Editing an antibody Fv against an AsnC/Lrp ligand binding domain

A glutamate on a target helix stood out at this site: in the starting model, an antibody arginine, aspartate and tyrosine all crowded around it. The target was an AsnC/Lrp ligand binding domain-containing transcription regulator from Actinomycetes, possibly just one domain of that protein.

Target sequence: MVDPAAVGLGFEVLVNVTMEREDSATIGEFETALAAVREVRHAERLFGDPDYLLRVVTADLAGYAVLRDEKLATLPGVQRMTSTIVMKRIVEDRPLPVGPVHGTVRARPRRRQP

Starting Fv: VH: DVQLQESGPGLVKPSQSLSLTCSVTGYSITSDGLWNWIRQFPGNKLEWMGYITHLGRAYYNPSLKNRVSITRDTSKNQFFLKLNSVTAEDTARYYCTRRYAPDEYWGQGTLVTVSA VL: DIVMTQSQKFMSTSVGDRVSITCKASQNVDFSLAWYQQKPGQSPKLLIYSALLRATGVPDRFTGSGSGTDFTLTINNMKSEDLADYFCQQYFDRHRTFGAGTKLELK

The two are predicted to dock like this:
């Protein structure tokens, strides 16, 4: 996985999206259009508030301001967006805790075959 | 070089509709951005009226929702304002604008007077 | 609606002064705040976007500060060409709203 900072994309923003009260057609249009925005690294639809959580990477604050104004604000059905700058990542995608943990199926060690 | 220019009648009678055109050169209204109508009243108060997106969806100031519509003609690279049932309180200078940080483009504005 | 309040309608100033114009939002708008300058007979001109960033061609004597609800536009070393009306605008909500404006005048 390429470190975003190594390719000049070290500015990370968490974007909380609140939608207008919308029908399923507008939600579908939003999700389709959102999927085409390349700067969005992750996007999740949530129950409750906010309606969506996005993780966005750009070069700097000015780059994010342009992205927000040009690509995110234009998405169908968006009422408002709250932007939270990521200062530090404490834990990144680490391996799943397999074995006797809550709510998981026990994993067997792989055997090498001679 | 991006330019926006408003056009339309400068005098409209009460109860009629105000119709304005924004002609855009140097940039396609279908590429990106929010294409706005903003008006400025005597006394300098600014009011956002609505925008149409580069995808063609329009959104309006709730105080004007029942009277305002914004549409476009992509083949002419133009977008339009229609304001119904005007009164003297709609007398203002009307601007079309496009936000494009770190820039922003505004037309010169066109004065519309609503008078019997 | 998010109400933008510029409590100073007029400000008297002199060339060379440091001038601060304030804007208060009725609720949090993060950094989605713009400042505009308008001279007589002209369209508004964007000075500051994202509360902090200067638009293209804006001299560095103009600075924006603040976030959330309290915002300030500061003009260092005021010049005669800076005599104008100044408006703040929030674009946090789809329904953009403007302050009533602050007019800079010579003493």
């Amino acid at each position: 996985m390429v470190d975003p900072a190594a390719v000049g994309l070290g500015f990370e923003v968490l974007v909380n999206v609140t939608m207008e009260r919308e029908d399923s057609a507008t939600i579908g249009e939003f999700e389709t259009a959102l999927a085409a925005v390349r700067e969005v690294r992750h996007a999740e639809r949530l129950f409750g508030d906010p309606d969506y959580l996005l993780r966005v990477v750009t070069a700097d604050l000015a780059g994010y301001a342009v992205l927000r104004d040009e690509k995110l604000a234009t998405l169908p059905g968006v009422q408002r967006m709250t932007s939270t700058i990521v200062m530090k990542r404490i834990v990144e995608d680490r391996p799943l805790p397999v074995g006797p943990v809550h709510g998981t199926v026990r994993a067997r060690p792989r055997r090498r075959q001679p | 070089d991006v330019q926006l220019q408003e056009s339309g009648p400068g005098l409209v009678k009460p109860s009629q509709s105000l119709s304005l055109t924004c002609s855009v050169t140097g940039y396609s209204i279908t590429s990106d951005g929010l294409w706005n109508w903003i008006r400025q009243f005597p006394g300098n108060k600014l009011e956002w009226m609505g925008y149409i997106t580069h995808l063609g969806r329009a959104y309006y100031n709730p105080s004007l929702k029942n009277r305002v519509s914004i549409t476009r003609d992509t083949s002419k690279n133009q977008f339009f304002l229609k304001l119904n049932s005007v009164t003297a309180e709609d007398t203002a200078r009307y601007y079309c604008t496009r936000r494009y940080a770190p820039d922003e483009y505004w037309g010169q504005g066109t004065l519309v007077t609503v008078s019997a | 609606d998010i109400v933008m309040t510029q409590s100073q309608k007029f400000m008297s100033t002199s060339v060379g002064d440091r001038v601060s114009i304030t804007c208060k939002a009725s609720q949090n708008v993060d950094f989605s705040l713009a400042w505009y300058q308008q001279k007589p007979g002209q369209s508004p001109k964007l000075l500051i976007y994202s509360a902090l960033l200067r638009a293209t061609g804006v001299p560095d004597r103009f600075t924006g500060s603040g976030s959330g609800t309290d915002f300030t536009l500061t003009i260092n070393n005021m010049k005669s060409e800076d005599l104008a009306d100044y408006f703040c605008q929030q674009y946090f909500d789809r329904h953009r709203t403007f302050g009533a404006g602050t007019k800079l005048e010579l003493k």

The structures were all modeled, so every effect on binding below is a prediction, not a measurement. H: and L: mark the antibody's heavy and light chains, each numbered sequentially, and unprefixed residues belong to the target. Each step was made on the best design so far, called the parent, and compared with it.

1. The edits were H:R57Y, H:Y100G and L:S32N. H:R57 in CDR-H2 had formed a salt bridge with E29 and rested on P76, H:Y100 in CDR-H3 had leaned on E70, and L:S32 in CDR-L1 had grazed R68. Predicted binding improved, and this became the parent. The new tyrosine lay against E29 and P76, the glycine hardly reached E70, and the asparagine hydrogen-bonded to R68. A ring suits a proline surface and an amide can accept a bond from arginine, but the credit could not be divided.

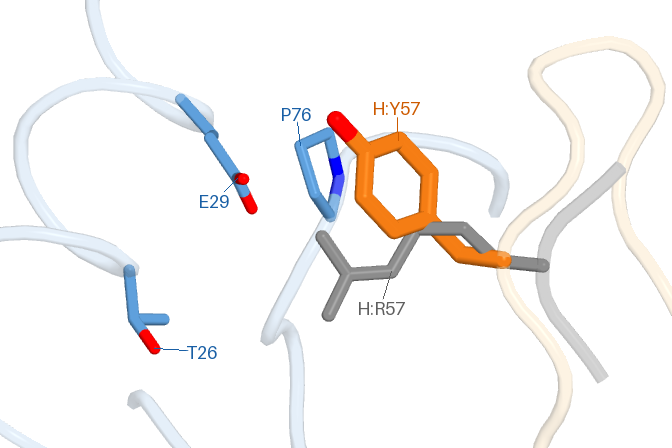
H:R57Y beside T26, E29 and P76, with the old side chain gray, the new one orange and target residues blue. Here and below, any dashes link polar atoms that lie close in one sampled model; the text goes by what most predictions agree on, which may be fewer bonds.

2. H:Y57R and H:G100E replaced the ring on E29 and P76 and the glycine near E70. The variant was inferior by the score and was dropped. The arginine regained its salt bridge, but H:E100 pressed against E70. Repulsion between those carboxylates was a plausible cost, as was losing the ring.

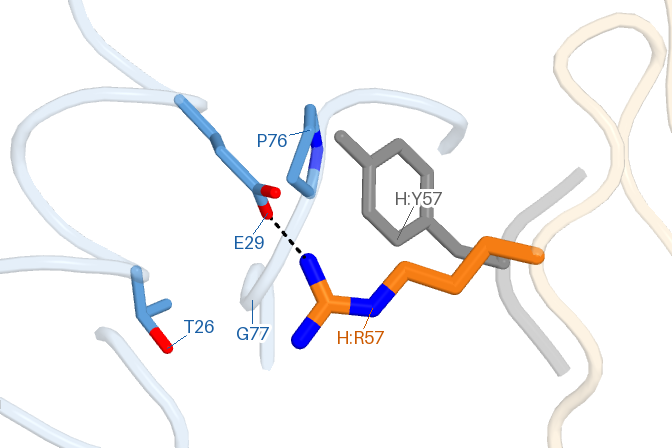
H:Y57R with T26, E29, P76 and G77.

3. H:G33D, H:T53I and L:Y49I came together. H:G33 in CDR-H1 had skimmed E70 and T74, H:T53 in CDR-H2 had sat on T74, and framework residue L:Y49 had covered A65. Predicted binding fell sharply, so the parent stayed. The complex could not be modeled reliably, leaving no contacts to read. An acid beside E70 was one suspect.

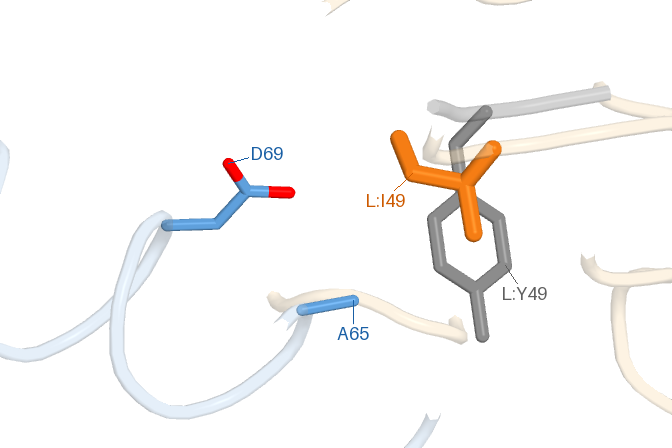
L:Y49I with A65 and D69.

4. H:Y59L replaced a CDR-H2 tyrosine that hydrogen-bonded to the backbone of G77. Predicted binding was reduced, and the edit was discarded. Leucine found no stable contact, and L:R94 also lost its bond to the V78 backbone. Exposed loop backbone offers polar partners, which a short hydrocarbon side chain presumably could not use.

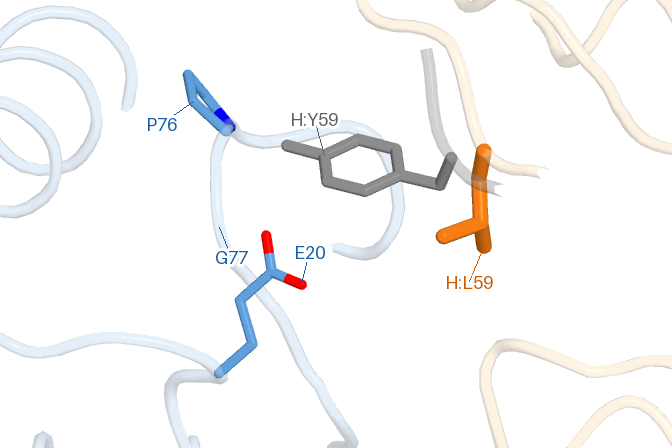
H:Y59L with E20, P76 and G77.

5. H:Y51A removed a CDR-H2 ring that only brushed A73. Predicted binding was essentially unchanged, and the parent was retained. Alanine made no lasting contact, H:H54 slipped off T74, and L:N32 settled against R68. This tyrosine apparently contributed little to the interface.

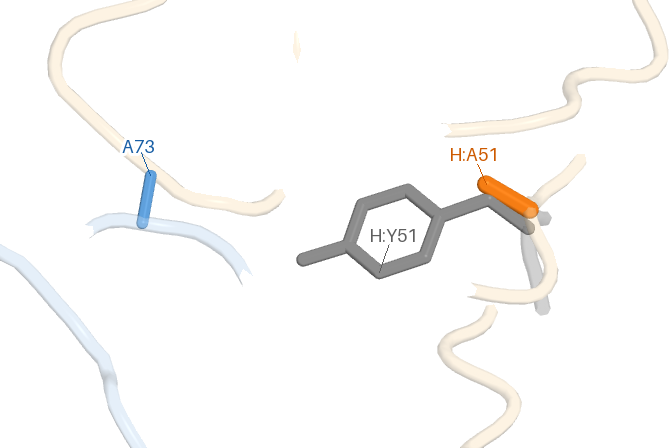
H:Y51A with A73.

6. H:T53N and L:Y91R changed the threonine on T74 and a CDR-L3 tyrosine that lightly touched R68 and D69. By the score the pair was inferior, and neither was kept. The asparagine stayed on T74 and bonded to its backbone, while the arginine formed a salt bridge with D69 and a backbone hydrogen bond to R68. L:F31 reached S83, but L:N32 lost its bond to R68. That loss, or an extra positive charge near R68, may have outweighed the gains.

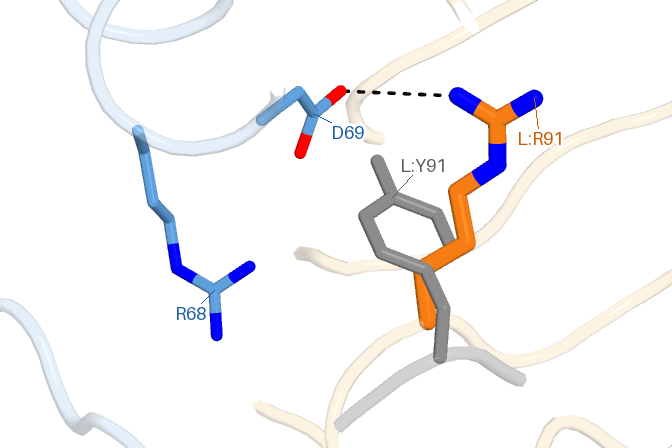
L:Y91R with R68 and D69.

7. L:R94E reversed a charge in CDR-L3. The arginine had lain against E20 in a salt bridge and hydrogen-bonded to the backbones of V78 and Q79. This single edit greatly reduced predicted binding and was rejected. No dependable binding mode emerged. Glutamate would face the like charge of E20, and its side chain could not donate a bond to backbone carbonyls, so the arginine was probably an anchor.

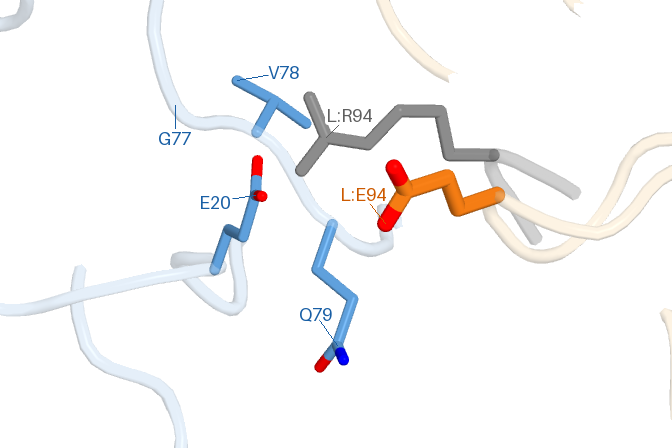
L:R94E with E20, G77, V78 and Q79.

8. The edits were H:A101S and L:L53F. H:A101 in CDR-H3 had made glancing contact with V66, D69 and E70, and L:L53 in CDR-L2 had rested on L61 and A62. The result was superior by the score and became the parent. Serine hydrogen-bonded to D69 and made a backbone bond to E70, while phenylalanine extended the nonpolar contact to A65. L:Y49 reached V66 and L:Y91 bonded to D69, although H:R99 lost its D69 salt bridge and L:R94 its Q79 bond. A hydroxyl for the acid and a broader ring for the hydrophobic patch both made sense, but neither was tested alone.

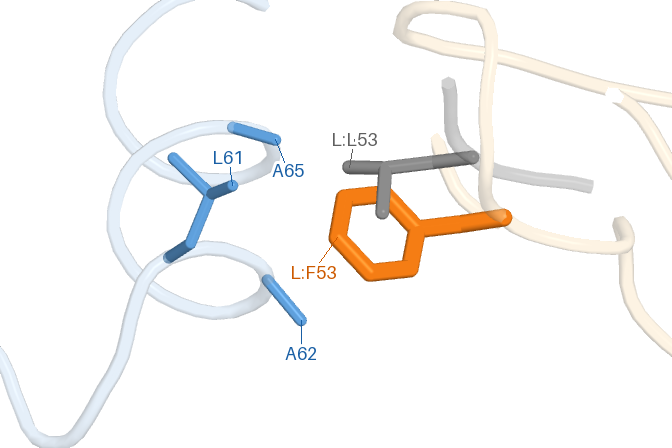
L:L53F with L61, A62 and A65.

9. H:G33S and L:S50K enlarged two small residues, the glycine skimming E70 and T74 and a CDR-L2 serine just touching A65 and D69. Predicted binding dropped steeply, and the parent stood. The model gave no trustworthy placement. Either position may have lacked room against the helix, even for a lysine that could in principle pair with D69.

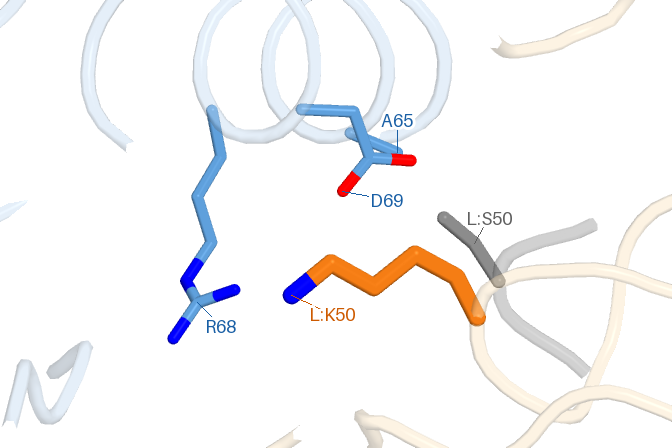
L:S50K with A65, R68 and D69.

10. H:Y59F removed only the hydroxyl from the tyrosine bonded to the G77 backbone. The design was inferior by the score and was set aside. Phenylalanine merely grazed E20, and H:D32 was no longer close to E70. Even with that repulsion eased, the ring was not enough. Together with step 4, this pointed to the hydroxyl as the useful part.

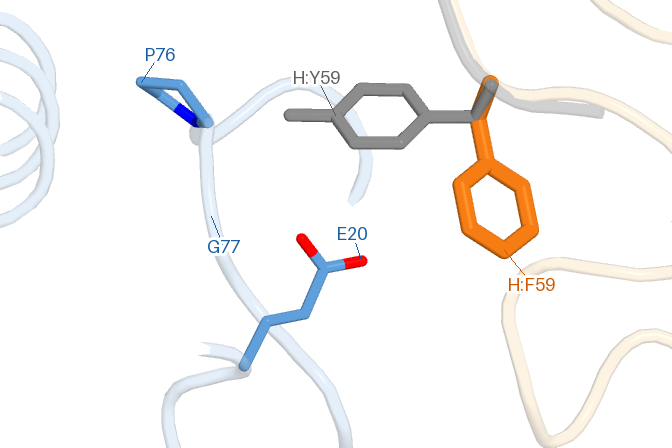
H:Y59F with E20, P76 and G77.

11. L:D30E lengthened a CDR-L1 acid that, in this parent, scarcely reached S83. Predicted binding was improved, and the edit was carried forward. Glutamate lay on T82 and hydrogen-bonded to the S83 backbone, contacts the aspartate had made in the starting model. The extra methylene probably put the strand within easier reach.

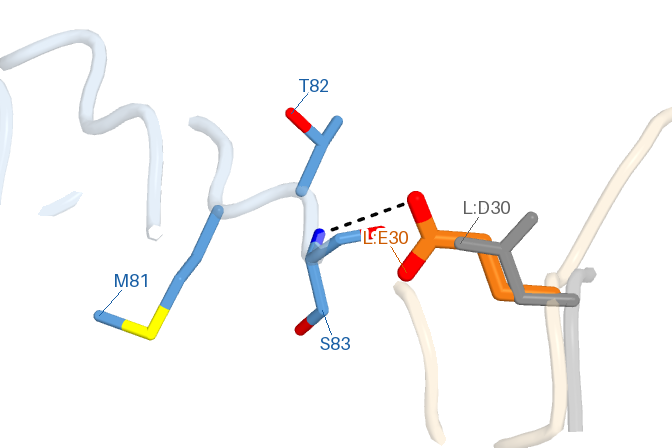
L:D30E with M81, T82 and S83.

12. H:R99N and L:F92P replaced a CDR-H3 arginine, by then only brushing D69, and a CDR-L3 ring lying across R80 and T82. Predicted binding was reduced, so both were dropped. Asparagine barely met E70, proline traded the strand packing for a backbone bond to R68, and L:Y91 lost its bond to D69. Uncovering the strand was a likely cost, though removing a positive charge near the acids could also have mattered.

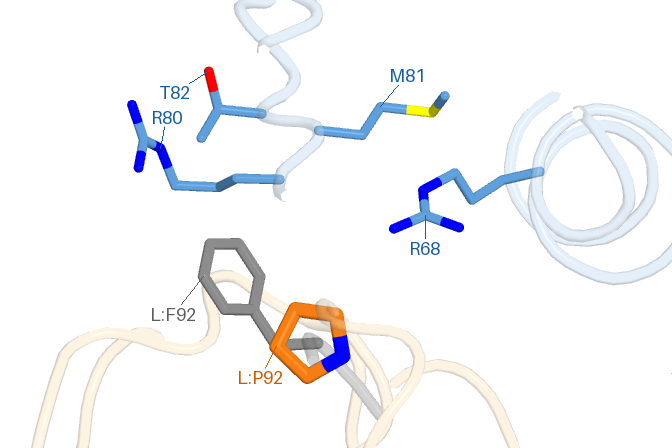
L:F92P with R68, R80, M81 and T82.

13. L:D93V and L:H95P changed two CDR-L3 residues, neither in stable contact with the target. The score rated this design superior, making it the parent. Valine packed against R80, proline stayed clear of the target, and L:F31 gained contact with Y64. Valine could use the hydrocarbon stem of the arginine, and proline may have stiffened the loop around L:R94, but their effects were not separated.

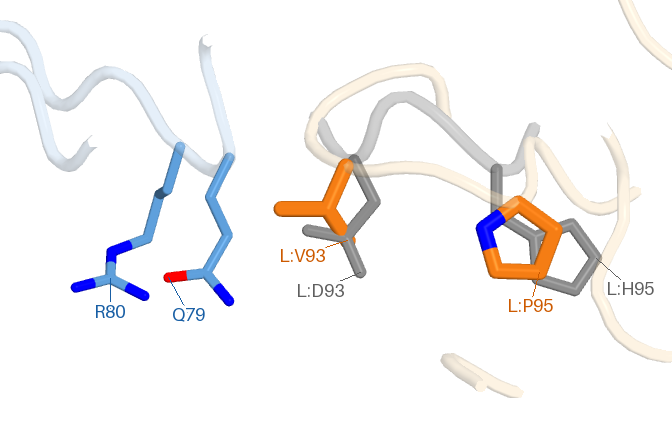
L:D93V and L:H95P with Q79 and R80.

14. H:Y59R, L:S50D and L:L52V altered the tyrosine bonded to G77, the serine near A65 and D69, and a CDR-L2 leucine skirting L61. The variant was far inferior by the score and went no further. Its docking was too uncertain to interpret. Replacing H:Y59 had already been costly, and an aspartate near D69 may have added repulsion.

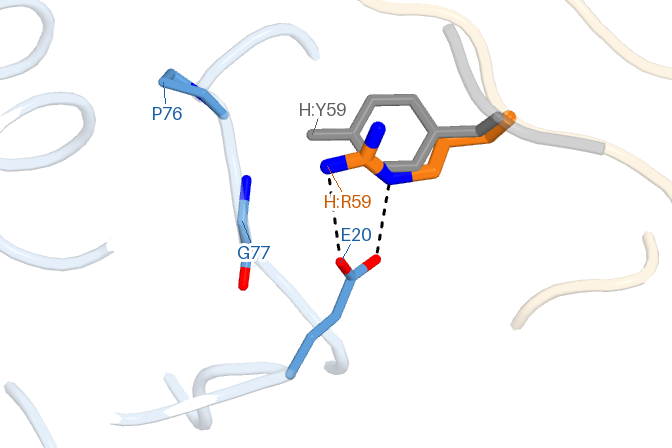
H:Y59R with E20, P76 and G77.

15. H:H54L, H:Y57P and L:F92A replaced three rings: the CDR-H2 histidine on T74, the tyrosine on E29 and P76, and the phenylalanine on R80 and T82. A large reduction in predicted binding left the parent in place. Leucine still covered T74, but proline lost the target and alanine hardly touched R80. L:Y91 lost its D69 bond, while H:D32 met E70 and L:N28 made a backbone bond to R80. Stripping two aromatic contacts at once was the likeliest explanation.

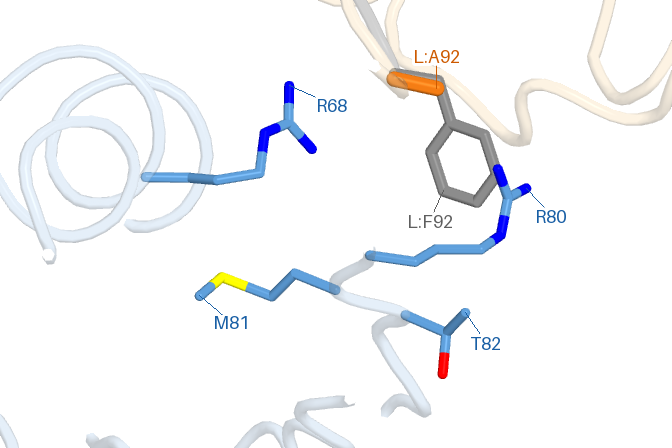
L:F92A with R68, R80, M81 and T82.

16. The edits were H:L55M, at a CDR-H2 leucine grazing A33 and T74, and H:S101Y, at the serine bonded to D69 and E70. Predicted binding decreased, and neither was adopted. Methionine made no lasting contact, while tyrosine kept both bonds and added V66. Other gains included a salt bridge from L:R96 to D69, but H:L34 left A73, H:Y57 left E29 and L:F31 left Y64. The bulkier residue may have shifted the interface, although the contacts did not settle this.

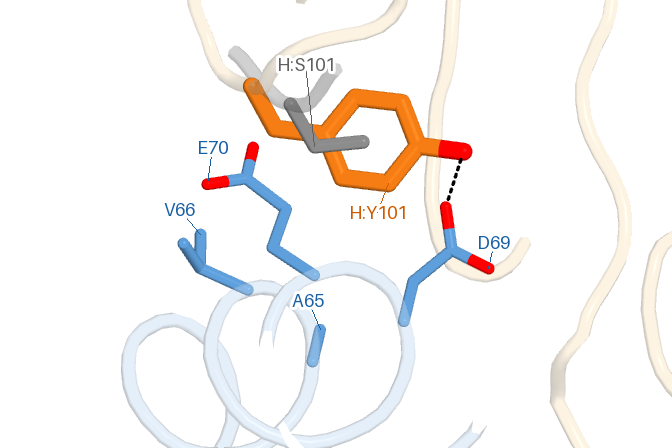
H:S101Y with A65, V66, D69 and E70.

17. H:P102K, L:Y49F and L:Y91F changed a CDR-H3 proline just touching V66, the tyrosine on A65 and V66, and the tyrosine bonded to D69. This combination was inferior by the score and was not kept. Both phenylalanines preserved their packing, but lysine found no partner. D69 lost its bonds to L:Y91 and H:S101, the latter shifting toward E70 and V66. The salt bridge from H:R98 to E70 and the H:L34 contact with A73 also disappeared. Weaker polar pairing with the two acids probably contributed.

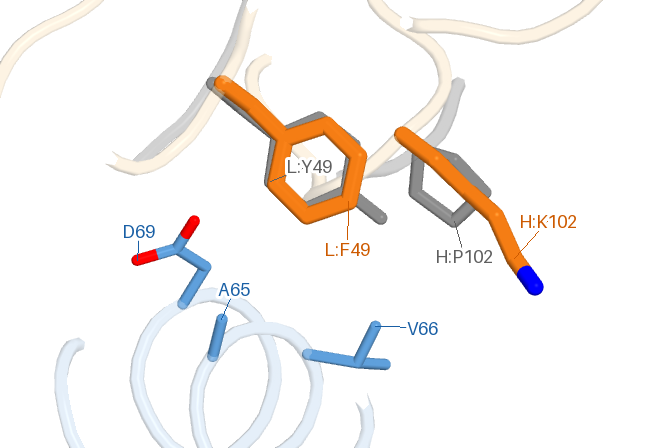
L:Y49F and H:P102K with A65, V66 and D69.

18. H:Y59F and L:N32G removed the groups hydrogen-bonding to G77 and R68. Predicted binding was greatly reduced, and the parent remained. Phenylalanine only skimmed T74, L75 and G77, and glycine had no steady contact. H:S101 gained V66, but H:R98 lost E70, H:L34 lost A73 and L:F31 lost Y64. The drop exceeded that for H:Y59F alone on an earlier parent, suggesting that the asparagine mattered too.

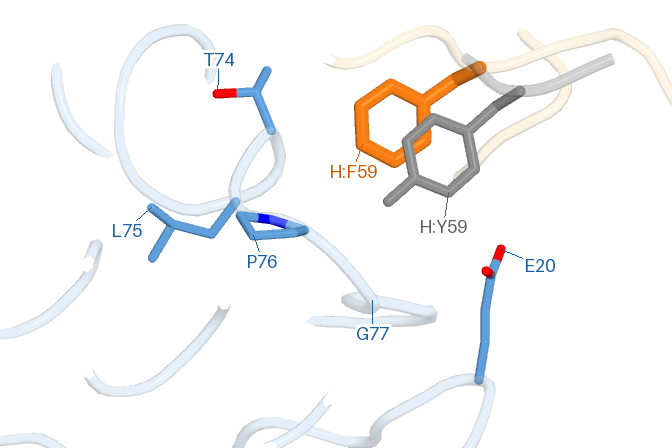
H:Y59F with E20, T74, L75, P76 and G77.

The best design was the one from step 13, far superior to the start by the score and with a confidently modeled interface. It carried H:R57Y, H:Y100G, H:A101S, L:D30E, L:S32N, L:L53F, L:D93V and L:H95P.

Final Fv: VH: DVQLQESGPGLVKPSQSLSLTCSVTGYSITSDGLWNWIRQFPGNKLEWMGYITHLGYAYYNPSLKNRVSITRDTSKNQFFLKLNSVTAEDTARYYCTRRGSPDEYWGQGTLVTVSA VL: DIVMTQSQKFMSTSVGDRVSITCKASQNVEFNLAWYQQKPGQSPKLLIYSALFRATGVPDRFTGSGSGTDFTLTINNMKSEDLADYFCQQYFVRPRTFGAGTKLELK

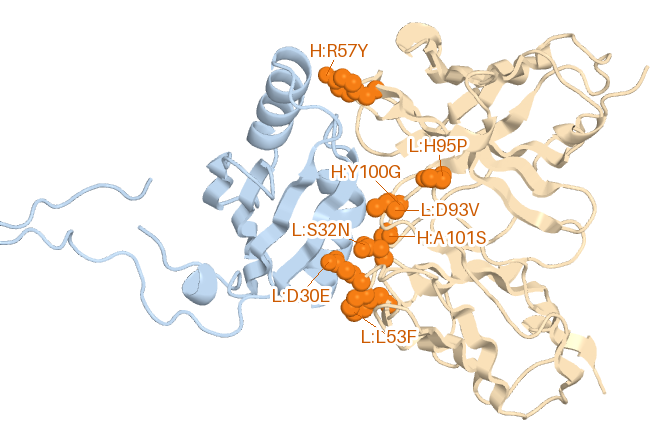
The whole final complex, with the target pale blue, the binder pale orange and side chains that differ from the start as orange spheres.

For this target, the predictions favored polar side chains that reached exposed backbone. The clearest evidence came from single edits: arginine at L:94 for E20 and V78, tyrosine at H:59 for G77, and glutamate at L:30 for S83. Along the charged helix, the best model paired D69 with the hydroxyls of H:S101 and L:Y91, E70 with H:R98, and R68 with the amide of L:N32.

Around these bonds, the predictions favored rings and nonpolar side chains, though that evidence came from combined edits or contacts alone. L:F53, L:Y49 and L:F31 covered the patch from L61 to V66, L:F92 and L:V93 covered R80, H:Y57 lay on P76, and H:L34 and H:H54 met T74.

The predictions argued against acids facing E20, and less directly against acids near D69 or E70. They also disfavored removing the H:Y59 hydroxyl or the rings at H:57 and L:92. H:G33 and L:S50 looked safest left small, although neither was changed alone. An added salt bridge was no guarantee of better predicted binding, particularly when existing contacts were lost along the way.